Pairing a minibinder with the strand and helices of a GNAT acetyltransferase

A β-strand beside a helical surface poses two chemical problems at once. The strand's amides and carbonyls need hydrogen-bond partners in the correct register, while the nonpolar side chains nearby need close-fitting cover from water. The site studied here, on an acetyltransferase (GNAT) family protein from Actinomycetes, combined both demands. All structures and binding effects were predictions, obtained by evaluating modelled interfaces, and none was measured.

The target sequence was: MPAGTTAVLIDHHTRVGEFVIQLAPQHRGHGIGTEATHLTLDYAFHITALHCVHLSVLAPNLGAIRAYEHAGFRRIGERRRSGLWLGRRVNDILMDAVPEDFPGESRITAA

The starting 64-residue minibinder was: MKKFKDKSRLILEFTIDEDGVLEMEAPSYPDDNVTPEIKDGTLTLKDEDGKVLEKYPVFKIKLN

In silico complex, binder last:
Amino acid sequence: MPAGTTAVLIDHHTRVGEFVIQLAPQHRGHGIGTEATHLTLDYAFHITALHCVHLSVLAPNLGAIRAYEHAGFRRIGERRRSGLWLGRRVNDILMDAVPEDFPGESRITAA
Amino acid sequence: MKKFKDKSRLILEFTIDEDGVLEMEAPSYPDDNVTPEIKDGTLTLKDEDGKVLEKYPVFKIKLN
């Protein structure tokens, strides 16, 4: 059973990607999400040369927001009342990452 | 037939196993006319005529 998946949905005209991640519940909160997100961004920026990668996340999901920030995403805004959390309407937090802000060293790139 | 459709997005998917290894999987396309092939560490995307559209290196890396 996999611990999780990441994916980048790439618009080939703009070279902009959308990031998604799913972790099995027992693997959340242990840094795996941050590291997997960072490696996925590494590939997206340095192999597929995307200009920008974006995501949205439900506003109450503070743990996910924190993990995305550590991996190189920053908050850019919010979409009002677009989400559902425990039976009520909530905002989505919009985040993006660009190659110039990629934190740390690339592990994917070959010289 | 065109190599990629304008309204379609290429989906690059990565799997994390129980040992903390992240590995790239064959991509998903809405268009059945694009065929992914992984060979010798390279992902090659081909059209229905066998013409190479894109190539990407495949990676497998252990999370820290």
């Amino acid at each position: 059973m996999p611990a999780g998946t990441t994916a980048v949905l790439i618009d080939h005209h703009t070279r902009v990607g959308e990031f998604v991640i799913q972790l099995a519940p027992q693997h959340r909160g242990h840094g795996i999400g941050t590291e997997a997100t960072h490696l996925t961004l590494d590939y997206a920026f340095h192999i597929t040369a995307l200009h920008c990668v974006h995501l949205s996340v439900l506003a109450p999901n503070l743990g996910a927001i924190r993990a995305y920030e550590h991996a190189g995403f920053r908050r850019i805004g919010e979409r009002r009342r677009s989400g559902l959390w425990l039976g009520r309407r909530v905002n989505d937090i919009l985040m993006d990452a660009v190659p110039e802000d990629f934190p740390g060293e690339s592990r994917i790139t070959a010289a | 037939m065109k190599k990629f459709k304008d309204k379609s997005r290429l989906i690059l998917e990565f799997t994390i196993d129980e040992d903390g290894v992240l590995e790239m999987e064959a991509p998903s396309y809405p268009d059945d006319n694009v065929t992914p092939e992984i060979k010798d560490g390279t992902l090659t995307l081909k059209d229905e005529d066998g013409k190479v559209l894109e190539k990407y290196p495949v990676f497998k890396i252990k999370l820290n």

In the starting model, the binder's first strand paired with the target through backbone hydrogen bonds from L10, L12, F14 and I16 to target I10, V8, T6 and the A3–G4 segment, respectively. The binder's second strand and C-terminal tail lay against helical target residues, including A36, L39, Y43 and I108. Each round altered the best design so far.

The first round introduced F59P, and the model suggested that affinity stayed where it was. In the binder's tail loop, F59 had rested against target Y43 and I108. Proline kept only the tyrosine contact, but binder I61 now reached I108 and binder L22 met target A36, which may have made up the loss. The phenylalanine was retained.

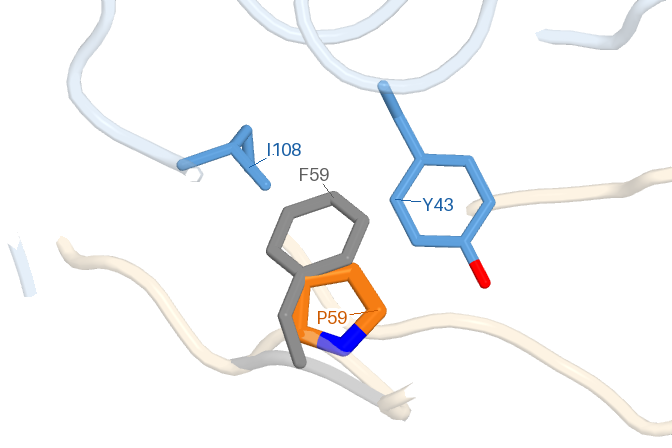
F59P beside target Y43 and I108, with the old side chain in gray, the new one in orange and target residues in blue. Only one of the repeated predictions is pictured each time, with dashes for its possible hydrogen bonds; the text follows the consensus of the predictions, so the two can differ.

If L22F were made, as it was in the next round, binding would probably be unchanged. From the binder's second strand, leucine had touched target L39, whereas the larger ring also covered A36 and T40. Binder L63 lost its own contact with A36, however, so the ring may simply have redistributed the packing. Leucine stayed.

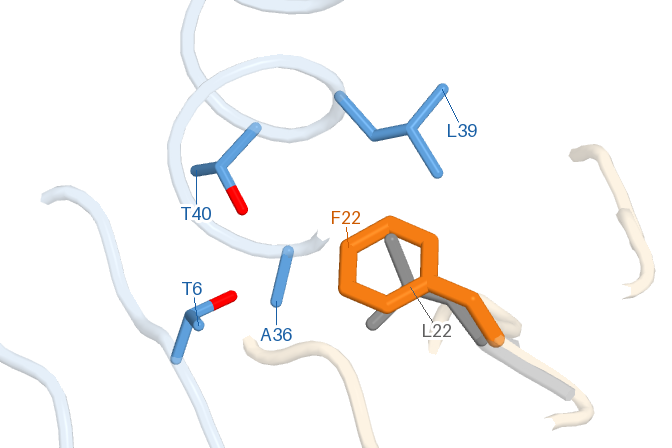
L22F with target T6, A36, L39 and T40.

The F4Y variant was expected to bind on par with the best design so far. Both aromatic rings, in the binder's N-terminal loop, lay against target H12. The added hydroxyl found no evident partner, and the substitution was not kept.

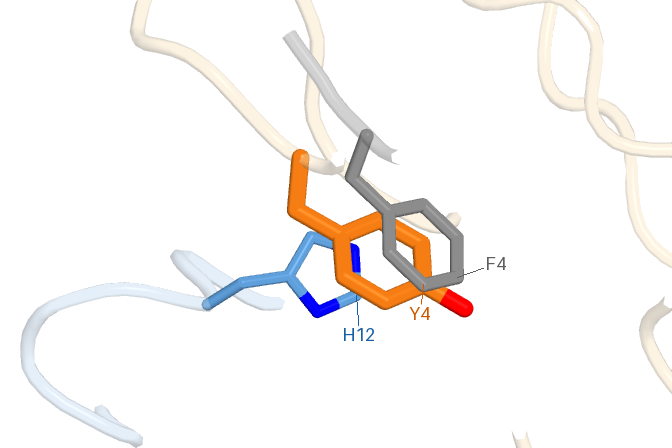
F4Y next to target H12.

S8N appeared in the model to have no effect on binding. In the same binder loop, serine had grazed target I10 and H12, and asparagine grazed only H12. New contacts from binder M1 to target Q22 and L23, and from binder F4 to target A7, brought no net benefit. Serine remained.

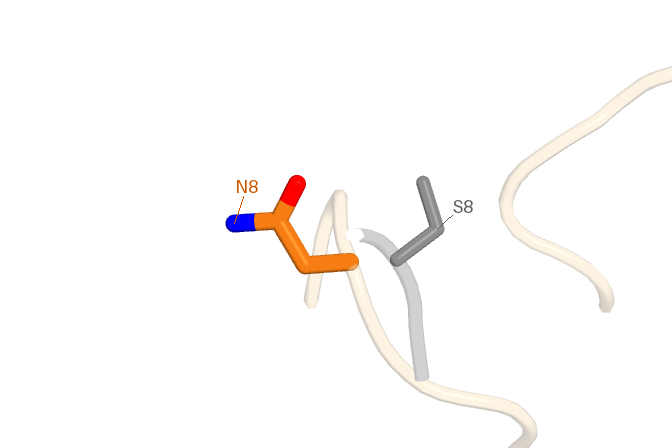
S8N, with no target residue near enough to be drawn.

Computationally, the binder carrying D17E+L22M compared favorably with the best design so far. Position 17, on the binder's first strand, only brushed target P2 and A3 with either acid. At position 22, methionine kept the contact with target L39 and added T6 and A36, this time without displacing binder L63 from A36. A flexible, unbranched side chain may fit between strand and helix more easily than leucine or a rigid ring, although neither substitution was tested alone and the credit could not be assigned. Both were carried forward.

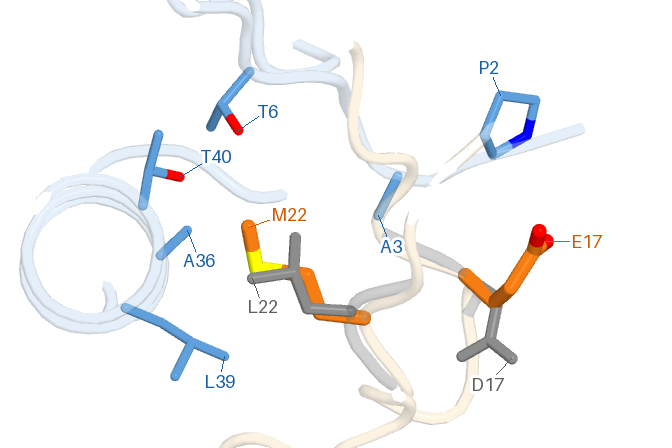
D17E+L22M with target P2, A3, T6, A36, L39 and T40.

With K7R, the model suggested no change in affinity. Neither residue at this binder loop position made a lasting contact with the target, and the exchange preserved the positive charge. Lysine was kept.

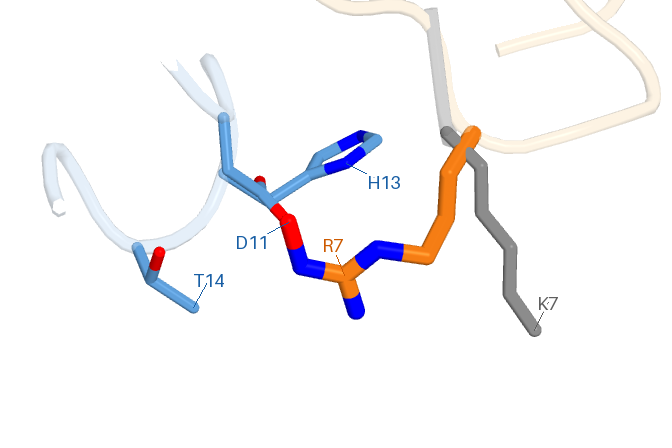
K7R near target D11, H13 and T14.

Were K62Y made, binding would probably be compromised. This binder tail residue formed a hydrogen bond to target R107 through its backbone, and the bond survived the substitution, so the contacts did not explain the decline. Losing a flexible, charged side chain might have mattered. The substitution was discarded.

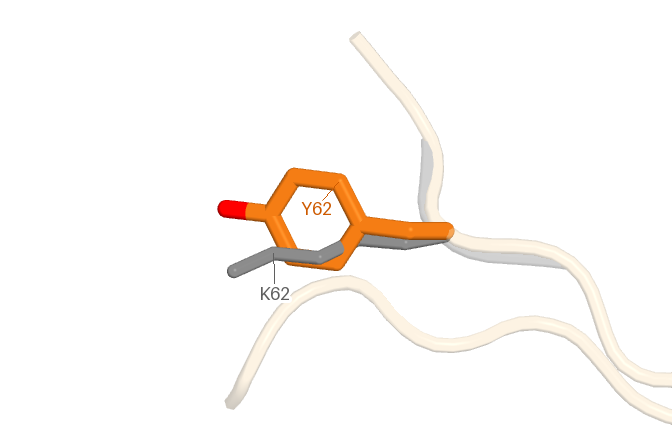
K62Y, with no target residue within drawing distance.

The F59L variant was predicted to bind about as well as the best design so far. By this stage binder F59 touched target L39 as well as Y43 and I108. The smaller leucine held the latter two and gave up L39, at no apparent cost in this background. It was not adopted.

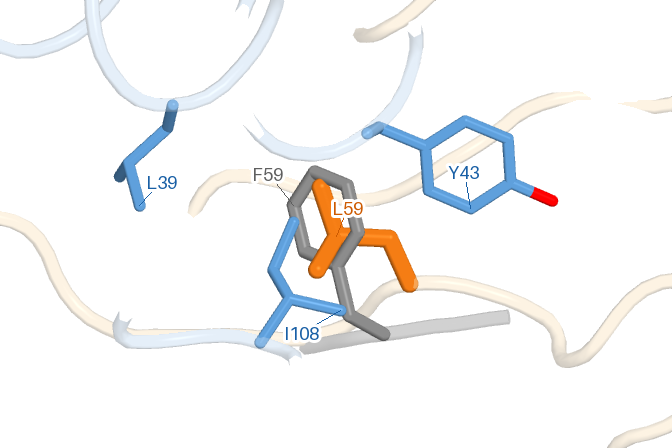
F59L with target L39, Y43 and I108.

P30T appeared to improve the modelled binding. Neither proline nor threonine in this binder loop had any steady contact with the target, which left the gain unexplained. Replacing proline frees the backbone and restores an amide hydrogen, so an indirect effect on the binder's conformation was possible. Threonine was carried forward.

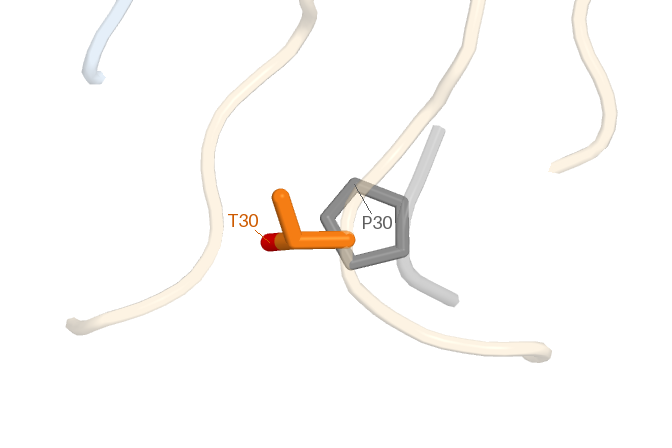
P30T, with no target residue close enough to show.

In the calculations, the binder carrying D6S bound more favorably than the best design so far. Aspartate, in the binder's N-terminal loop, had formed a hydrogen bond to target H13, whereas serine merely skimmed H13 and D11. The predicted gain thus came despite a lost hydrogen bond. One plausible reading was that a small neutral residue suited the neighborhood of the acidic target D11 better than another carboxylate did. Serine was kept, joining E17, M22 and T30.

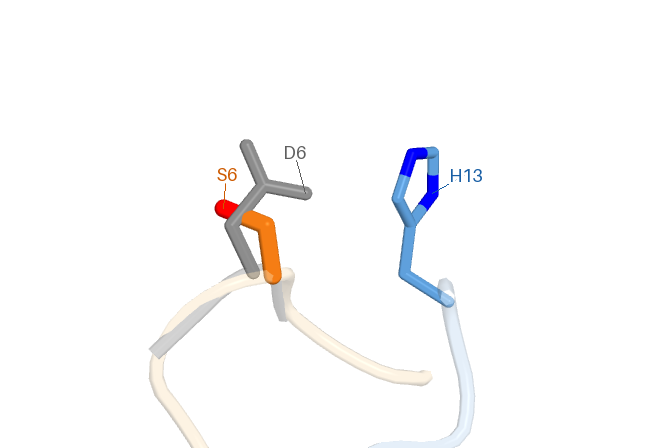
D6S beside target H13.

The model suggested that Y29D+F59L left affinity far lower than before. Binder position 29, in a loop, had no persistent target contact with either residue. Leucine at 59 again lost target L39 while holding Y43 and I108, and binder M22 gained a contact with target T40. This round alone could not separate the two substitutions, and both were dropped.

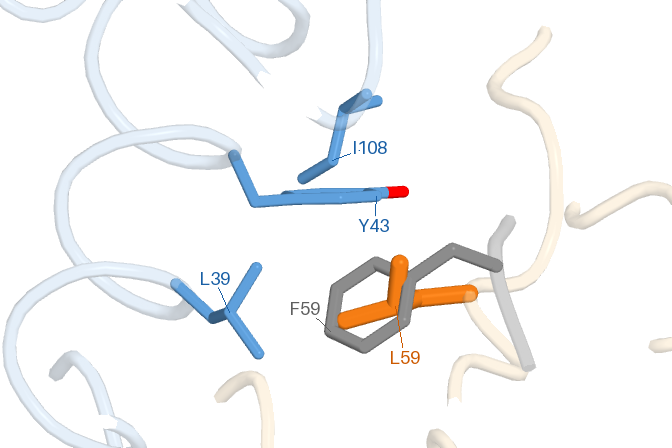
The F59L substitution of Y29D+F59L, with target L39, Y43 and I108.

If F59L were made alone on this same design, binding would probably be severely compromised. Leucine once more failed to reach target L39 and binder M22 picked up T40, while binder L63 also lost target A36. Y29D was therefore not needed for a large predicted loss. Yet F59L had been neutral before P30T and D6S were installed, with the same contacts at position 59. The value of the ring seemed to depend on the rest of the binder, for reasons the contacts did not settle. Phenylalanine stayed.

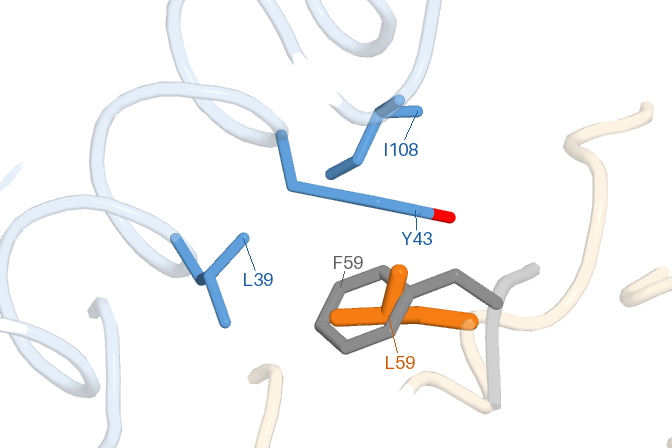
F59L alone, with target L39, Y43 and I108.

The E54Y variant was expected to bind much more weakly than the best design so far. From the binder's fifth strand, glutamate had made a hydrogen bond to target H12, which tyrosine only brushed. A carboxylate is a good acceptor for an imidazole NH, and the bulky neutral phenol apparently could not take its place. Glutamate was retained.

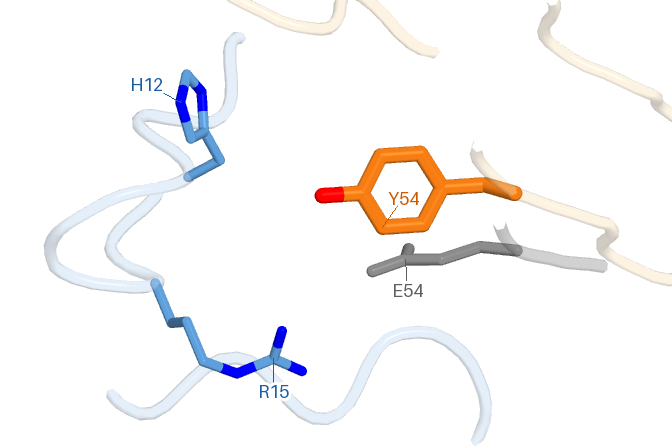
E54Y with target H12 and R15.

N33S appeared to leave the computed binding unaffected. It exchanged one small polar residue for another in a binder loop that made no regular contact with the target at this position. Asparagine remained.

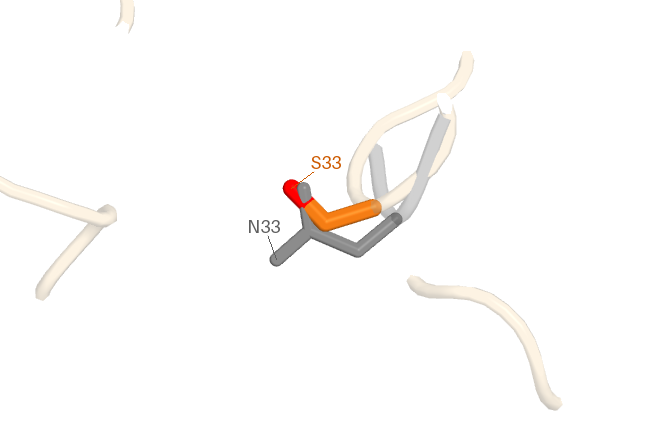
N33S, with no target residue near enough to appear.

Computationally, the binder carrying I61Y bound far less favorably than the best design so far. In the binder's tail, isoleucine had sat against target L39 and R107. Tyrosine kept L39 but traded R107 for I108, and binder E54 gained a salt bridge to target R15 that did not rescue the result. The long ring and its polar hydroxyl may have fitted poorly where a compact aliphatic group had lain. The substitution was rejected.

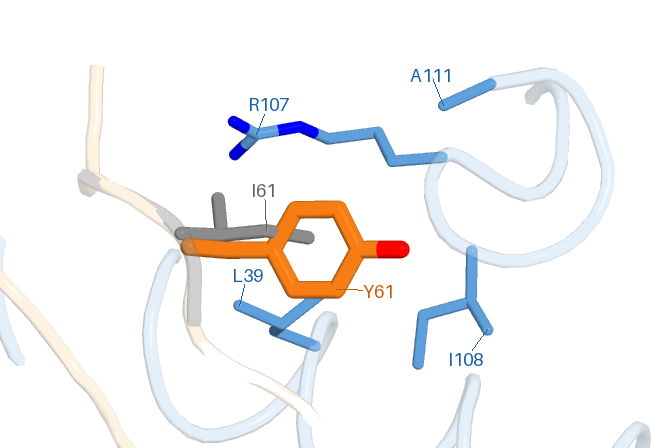
I61Y with target L39, R107, I108 and A111.

For E54T+F59V, the model suggested a steep fall in affinity. Threonine at binder position 54 lost the hydrogen bond to target H12, and valine at 59 kept Y43 but neither L39 nor I108. Binder I11 also lost its packing against target L9. Other replacements at each position had already fared badly on this design, so either substitution could have contributed. Neither was kept.

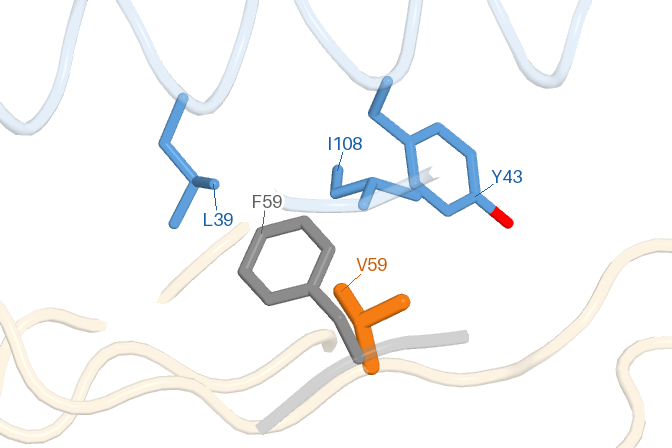
The F59V substitution of E54T+F59V, with target L39, Y43 and I108.

The best design overall carried D6S+D17E+L22M+P30T. It was predicted to bind far better than the starting design, and its interface was modelled with confidence.

Its sequence was: MKKFKSKSRLILEFTIEEDGVMEMEAPSYTDDNVTPEIKDGTLTLKDEDGKVLEKYPVFKIKLN

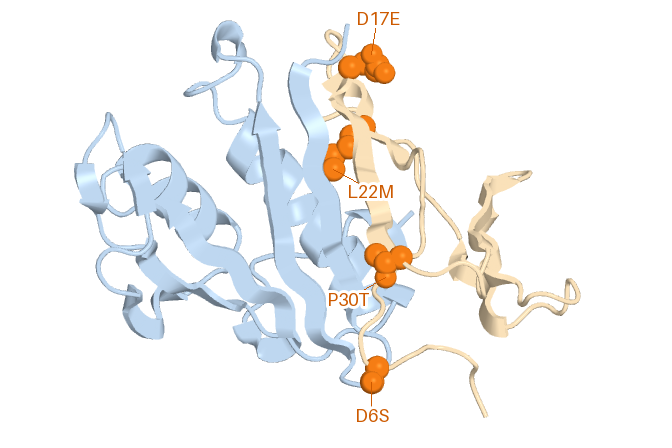
The final complex, with the target in pale blue, the binder in pale orange and the side chains that differ from the start as orange spheres.

Taken together, the predictions favored a binder built on strand pairing, with L10, L12, F14 and I16 bonding to the target's backbone and laying nonpolar side chains on target I10, Y43, T40, A36 and I32. Binder R9 added a salt bridge to target E18, while binder M24, Y56 and P57 covered target Y43, I47 and T48, and L63 covered I32, E35 and A36. These positions were never varied, so their importance was inferred from the structures alone.

Among the positions tested, the predictions favored phenylalanine at binder 59 to span target L39, Y43 and I108, compact isoleucine at 61, and glutamate at 54 to bond with target H12. They also favored neutral serine at 6, threonine over proline at 30, and flexible methionine at 22, the last only as tested together with E17. The conservative exchanges at 4, 7, 8 and 33 made little difference. The changes to avoid were tyrosine at 54, 61 or 62 and, in the final background, a smaller side chain at 59, even though such a change had looked harmless in earlier designs.